# Fitting a nanobody to an ABM domain-containing protein

Our target is an ABM domain-containing protein from Bacteroidales, or possibly one domain of it. The site spans a helix, a loop and a neighbouring strand, mixing hydrophobic side chains with glutamates. The binder is a nanobody with three binding loops, CDR1, CDR2 and CDR3.

Target sequence: MEKKTIVARAEVLPGKEQEFISKAEPLIQGTRAEEGNISYNLYQNPSNPTAFIFYEEYKDQNAISVHAASAHFQAFGKAIEGLLASELVIESF

Starting binder: QGQLVESGGGLVQPGGSLRLSCADAGSFFRLVAVGWYRQAPGKERELVARISFKGSTNYADFVKGRFTISRDNAKSTLYLQMNSLKPEDTAMYYCAKIFGPGDDDDFRYWGQGTRVTVSA

Numbering runs sequentially along each chain, without an antibody scheme. Every structure and outcome here is a computed prediction, untested by experiment. Each trial makes replacements in the running best binder, and only improvements carry forward.

## The helix and adjoining loop

Is serine 27 to arginine, with proline 101 to leucine, an upgrade?

Prediction: No, a downgrade. Originally, binder Ser27 hydrogen-bonds to target Gln74, and binder Pro101 rests against target Glu91. The variant cannot be placed reliably, so we cannot tell which replacement hurts.

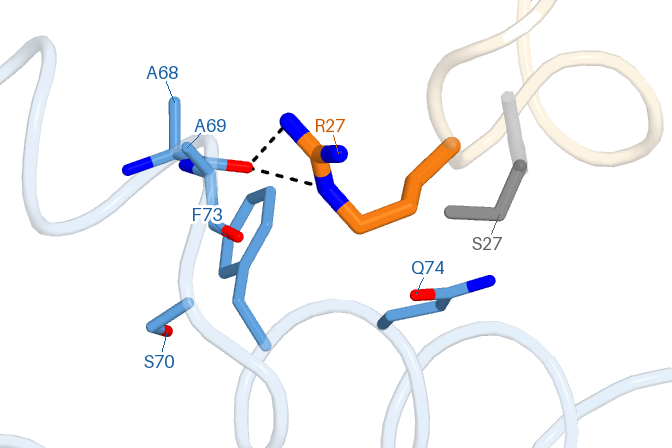
Serine 27 (old side chain, gray) to arginine (new, orange), near target Phe73 and Gln74 (blue). Throughout, dashed lines are the polar contacts of just the one model drawn; the text goes by what most predictions agree on, which may be fewer bonds.

Is binding worse or better with alanine 33 to tyrosine and phenylalanine 53 to asparagine?

Prediction: Neither; about the same. Binder Tyr33 leans on target Glu87, which alanine hardly reaches. Binder Asn53 keeps the backbone hydrogen bond to that glutamate but leaves target Ser86. Gains and losses, here and elsewhere, may cancel.

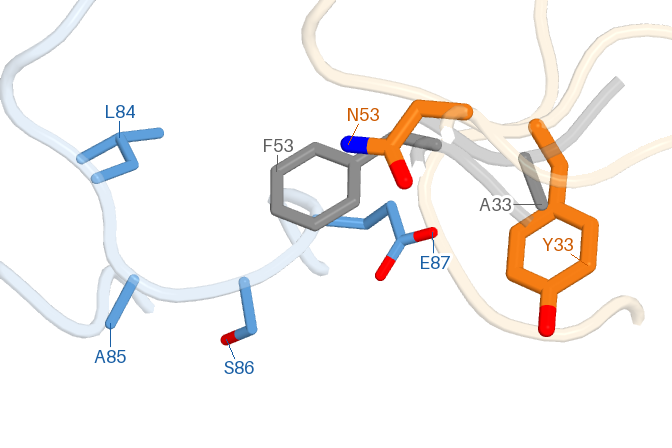
Phenylalanine 53 to asparagine and alanine 33 to tyrosine, near target Ser86 and Glu87.

What's the verdict on leucine 31 to valine with alanine 33 to proline?

Prediction: Neutral, with binding essentially unchanged. The shorter valine keeps target Leu84 and the backbone hydrogen bond with target Leu88, but sheds leucine's other packing. Proline meets target Glu87, while binder Arg30 loses its salt bridge to target Glu81.

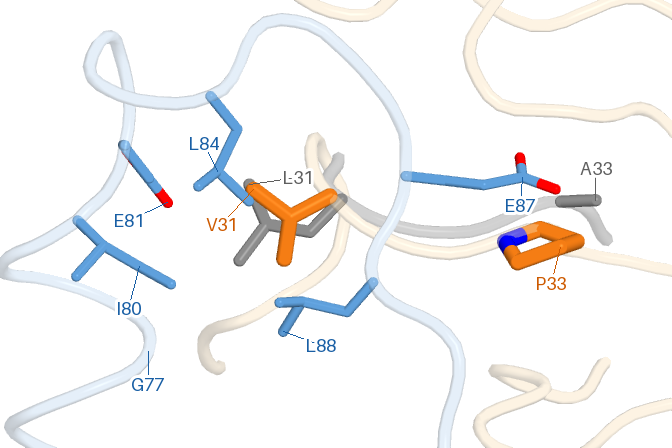
Leucine 31 to valine and alanine 33 to proline, near target Leu84, Glu87 and Leu88.

Does leucine 31 to valine, with phenylalanine 53 to methionine, affect binding?

Prediction: It seems to: binding improves, and both replacements carry forward. Valine leaves target Gly77 and Glu81 but keeps the hydrophobic Ile80, Leu84 and Leu88. Methionine preserves phenylalanine's contacts with target Ser86 and Glu87. Its flexibility may suit this loop, though neither replacement is tested alone.

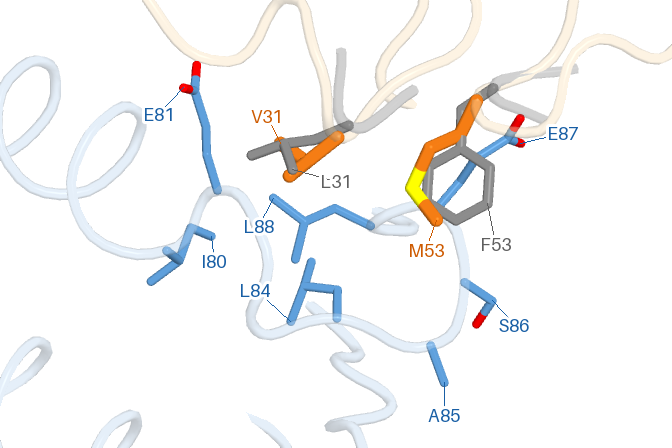
Leucine 31 to valine and phenylalanine 53 to methionine, near target Leu84, Ser86 and Glu87.

Does arginine 30 to lysine, with lysine 54 to isoleucine, strengthen or weaken the complex?

Prediction: It does neither appreciably. Binder Lys30, still positive, maintains the salt bridge to target Glu81. Isoleucine gives up the hydrogen bond to the backbone of target Ala85, suggesting that this bond is dispensable.

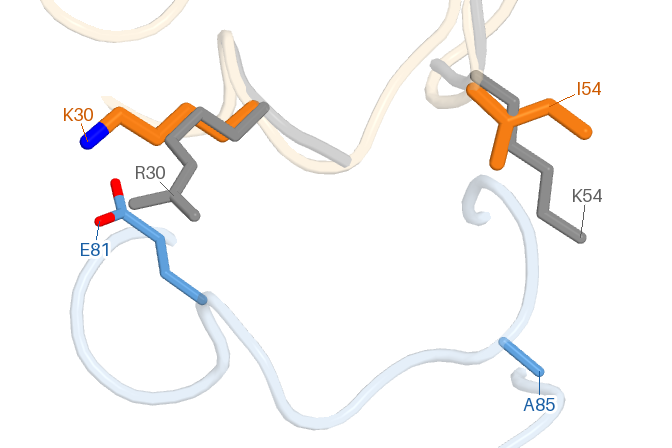
Arginine 30 to lysine and lysine 54 to isoleucine, near target Glu81 and Ala85.

## From the helix to the strand

How would you characterise binding after phenylalanine 28 to histidine and glycine 100 to phenylalanine?

Prediction: Greatly impaired. Binder Phe28 nestles against target Phe73, Phe76, Gly77 and Leu88; the smaller, more polar histidine loses Phe76 and Leu88. Binder Phe100 reaches target Glu91 while binder Pro101 and Phe107 lose it, perhaps through crowding.

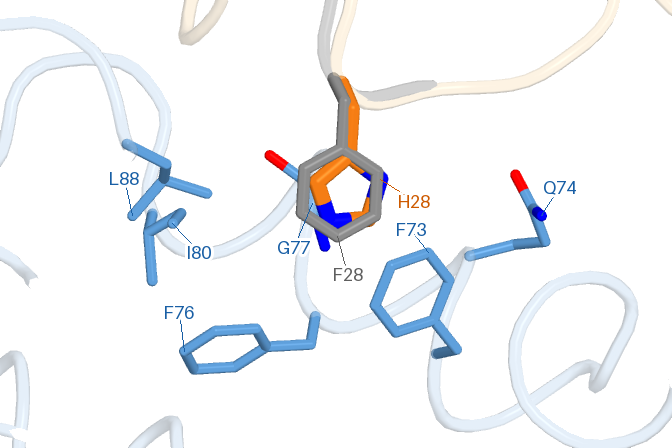
Phenylalanine 28 to histidine, near target Phe73, Phe76 and Leu88.

Is valine 31 to tyrosine, with methionine 53 to phenylalanine, an upgrade?

Prediction: No, a large downgrade. Valine's hydrophobic packing and methionine's hold on the target loop give way to an uncertain placement. The added bulk may be responsible, but there are no dependable contacts to inspect.

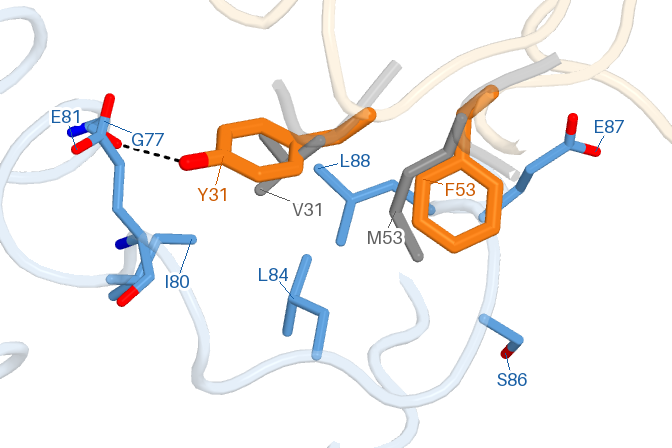
Valine 31 to tyrosine and methionine 53 to phenylalanine, near target Ile80, Leu84 and Glu87.

Is binding worse or better with alanine 33 to proline, glycine 100 to serine and arginine 108 to valine?

Prediction: Better, and all three join the running best. Proline settles against target Glu87. As before, binder position 100 only grazes target Ile90, and position 108 makes no lasting contact. Binder Phe99 gains target Leu88 and binder Asp106 hydrogen-bonds to target Ser92, although binder Val31 leaves target Ile80. Proline and serine allow less backbone freedom than their predecessors, which may steady the loops.

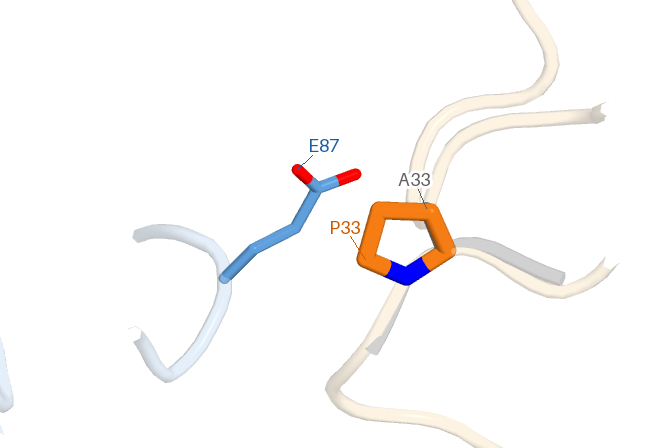
Alanine 33 to proline, beside target Glu87.

What's the verdict on proline 33 to threonine, methionine 53 to leucine and serine 100 to threonine?

Prediction: Unfavourable, with much weaker binding. Binder Thr33 scarcely reaches target Glu87, and binder Leu53 loses both target Ser86 and the backbone hydrogen bond to Glu87. Binder Thr100 gains target Ile90 and Glu91, apparently too little to offset the looser hold on the loop.

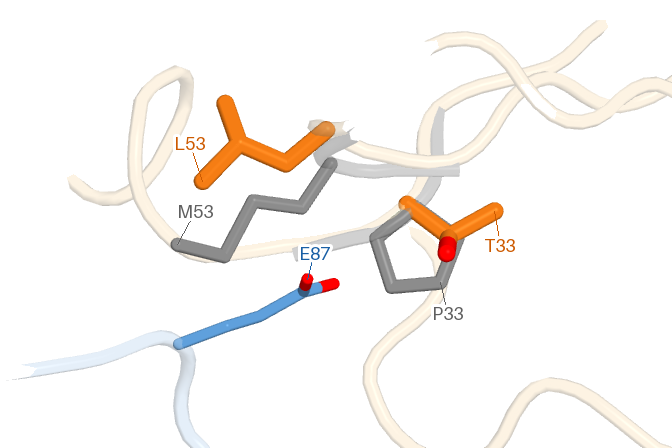
Methionine 53 to leucine and proline 33 to threonine near target Glu87, with the old binder overlaid on the new pose.

Do serine 27 to leucine, aspartate 106 to tyrosine and phenylalanine 107 to leucine affect binding?

Prediction: They seem to: binding weakens sharply. No trustworthy arrangement emerges. The replacements remove the side chains that hydrogen-bond to target Gln74 and Ser92, plus a ring lying against target Ile6 and Ile90. Any of these losses could matter.

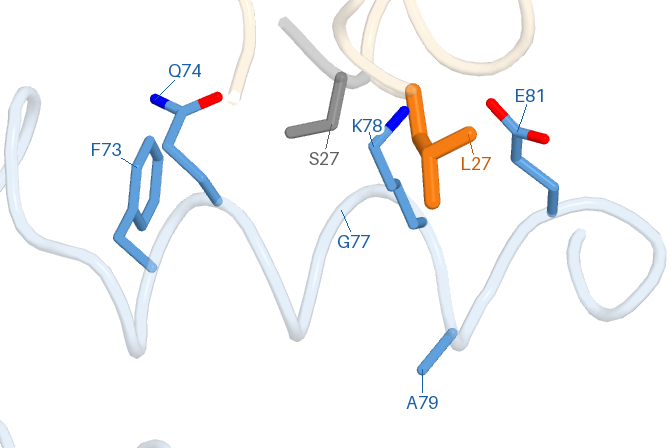
Serine 27 to leucine near target Gln74, Gly77 and Lys78, with the variant overlaid on the earlier pose.

Does valine 34 to leucine, with aspartate 104 to serine, strengthen or weaken the complex?

Prediction: Neither, to any clear degree. These positions have no persistent target contact before or after. Binder Asp106 loses its hydrogen bond to target Ser92, seemingly at little cost.

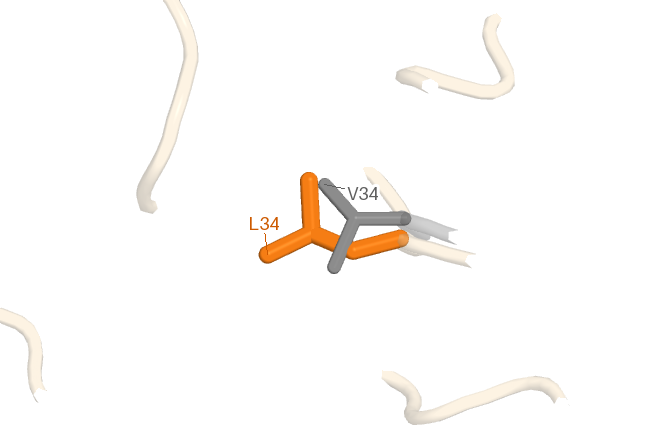
Valine 34 to leucine, with no target residue close enough to draw.

## CDR1 and its neighbours

How would you characterise binding after valine 31 to threonine and methionine 53 to phenylalanine?

Prediction: Severely impaired. Yet threonine adds packing against target Ile80 and Leu88, and phenylalanine adds target Leu84 and Ala85. Binder Phe99 does lose target Leu88. A hydroxyl among hydrophobic groups may be costly, as may a rigid ring against the loop.

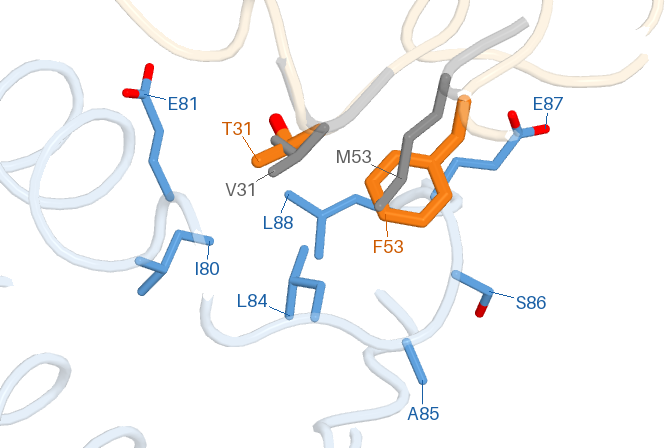
Methionine 53 to phenylalanine and valine 31 to threonine, near target Ile80, Leu84 and Glu87.

Is serine 27 to tryptophan, with phenylalanine 28 to tryptophan, an upgrade?

Prediction: No, a steep downgrade. In the running best, serine hydrogen-bonds to target Gln74 and phenylalanine meets the helix's aromatic rings. The variant finds no convincing position, plausibly because two tryptophans overfill this space.

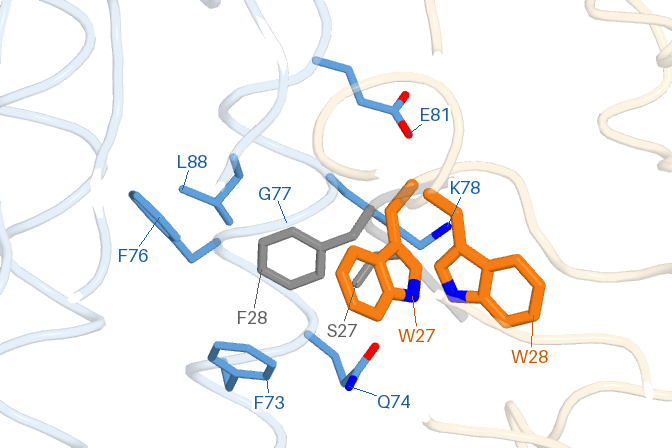
Serine 27 and phenylalanine 28 to tryptophan near target Phe73, Gln74 and Phe76, with the variant overlaid on the earlier pose.

Is binding worse or better with valine 31 to tyrosine and serine 100 to threonine?

Prediction: Far worse. Tyrosine keeps valine's contacts and adds hydrogen bonds to the target backbone at Ile80 and Gly82; threonine, like serine, only brushes target Ile90. However, binder Ser27 loses target Lys78 and binder Phe99 loses target Leu88. Accommodating larger side chains may disturb their neighbours.

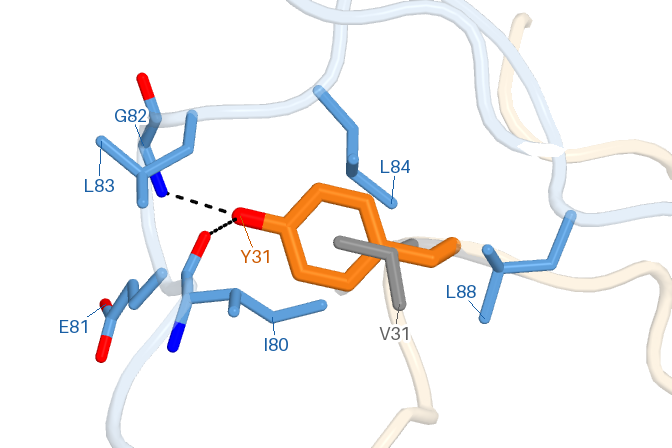
Valine 31 to tyrosine, near target Ile80, Gly82 and Leu84.

## CDR3 and CDR2

What's the verdict on serine 100 to arginine with proline 101 to isoleucine?

Prediction: Unfavourable, with far weaker binding. Arginine still only skims target Ile90, and isoleucine keeps target Val89 but loses Glu91. Binder Phe99, Asp106 and Phe107 also shed contacts, suggesting that CDR3 sits less well along the strand.

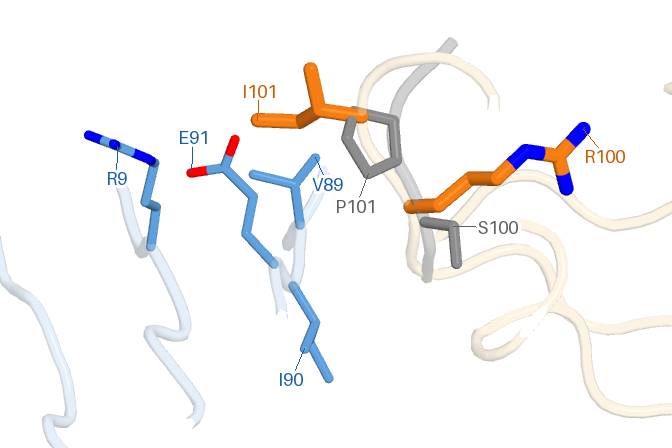
Proline 101 to isoleucine and serine 100 to arginine, near target Val89, Ile90 and Glu91.

Does methionine 53 to phenylalanine, with serine 100 to glycine, affect binding?

Prediction: It seems to: binding weakens greatly. The ring spreads onto target Leu84 and Ala85, while binder Phe99 loses target Leu88 and binder Asp106 loses target Ser92. Glycine, like serine, hardly meets the target, so any effect it has may come through flexibility.

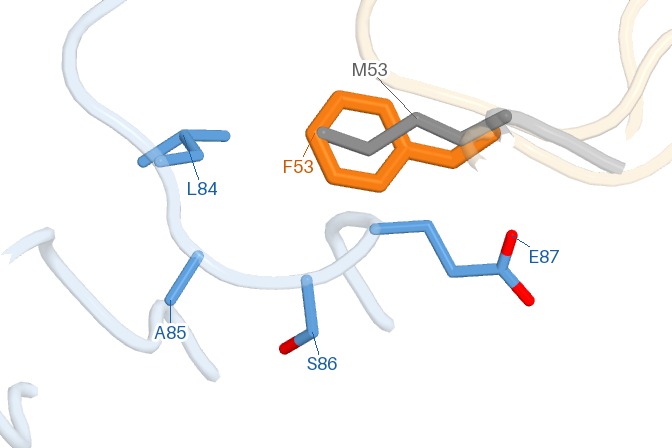
Methionine 53 to phenylalanine, beside target Leu84 through Glu87.

Does aspartate 104 to serine, with aspartate 105 to arginine, strengthen or weaken the complex?

Prediction: It strengthens it, and both replacements carry forward. Contacts don't explain this: neither position steadily touches the target before or after, and binder Asp106 loses its bond to target Ser92. A less negative CDR3 may suit this glutamate-rich site. Binder Ser104 also appears in an earlier neutral pair, which points toward Arg105 without isolating it.

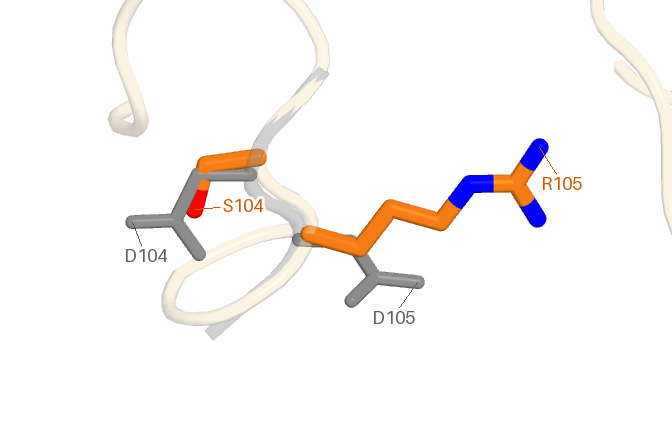
Aspartate 104 to serine and aspartate 105 to arginine, with no target residue close enough to draw.

How would you characterise binding after methionine 53 to phenylalanine and serine 100 to threonine?

Prediction: Heavily impaired. Phenylalanine again covers more of the target loop, threonine stays at the fringe of target Ile90, and binder Tyr109 gains target Ala68. These contacts don't explain the decline. Both replacements recur in poorly faring variants, but never alone.

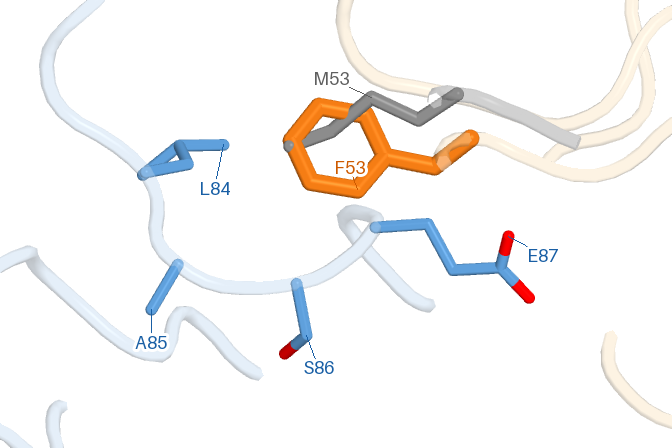
Methionine 53 to phenylalanine, near target Leu84, Ala85, Ser86 and Glu87.

## The whole interface

The overall best is predicted to bind far better than the start. It carries leucine 31 to valine, alanine 33 to proline, phenylalanine 53 to methionine, glycine 100 to serine, aspartate 104 to serine, aspartate 105 to arginine and arginine 108 to valine.

Final binder: QGQLVESGGGLVQPGGSLRLSCADAGSFFRVVPVGWYRQAPGKERELVARISMKGSTNYADFVKGRFTISRDNAKSTLYLQMNSLKPEDTAMYYCAKIFSPGDSRDFVYWGQGTRVTVSA

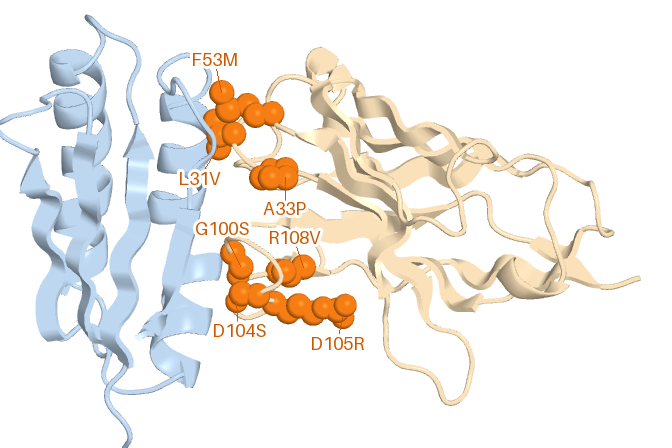
The final complex, with the target pale blue, the binder pale orange and changed side chains as orange spheres.

So what does this target want? Along the helix, the predictions favour a small hydrogen-bonding residue at binder position 27 and phenylalanine at 28, followed by a positive charge at 30 facing target Glu81. Against the loop, they favour a binder combining compact, hydrophobic Val31, rigid Pro33 and flexible Met53.

Along the strand, they favour keeping binder Phe99, Pro101 and Phe107 for packing, with serine at 100 and less negative charge across 104 and 105. Backbone hydrogen bonds tie binder positions 31, 53 and 99 to target Leu88, Glu87 and Ile90, respectively.

They disfavour combinations that give the binder bulk at 27, histidine or tryptophan at 28, tyrosine or threonine at 31, phenylalanine in place of Met53, or a residue larger than serine at 100. Because replacements come in groups, each of these preferences is an inference, and extra contact alone is a poor guide to predicted binding.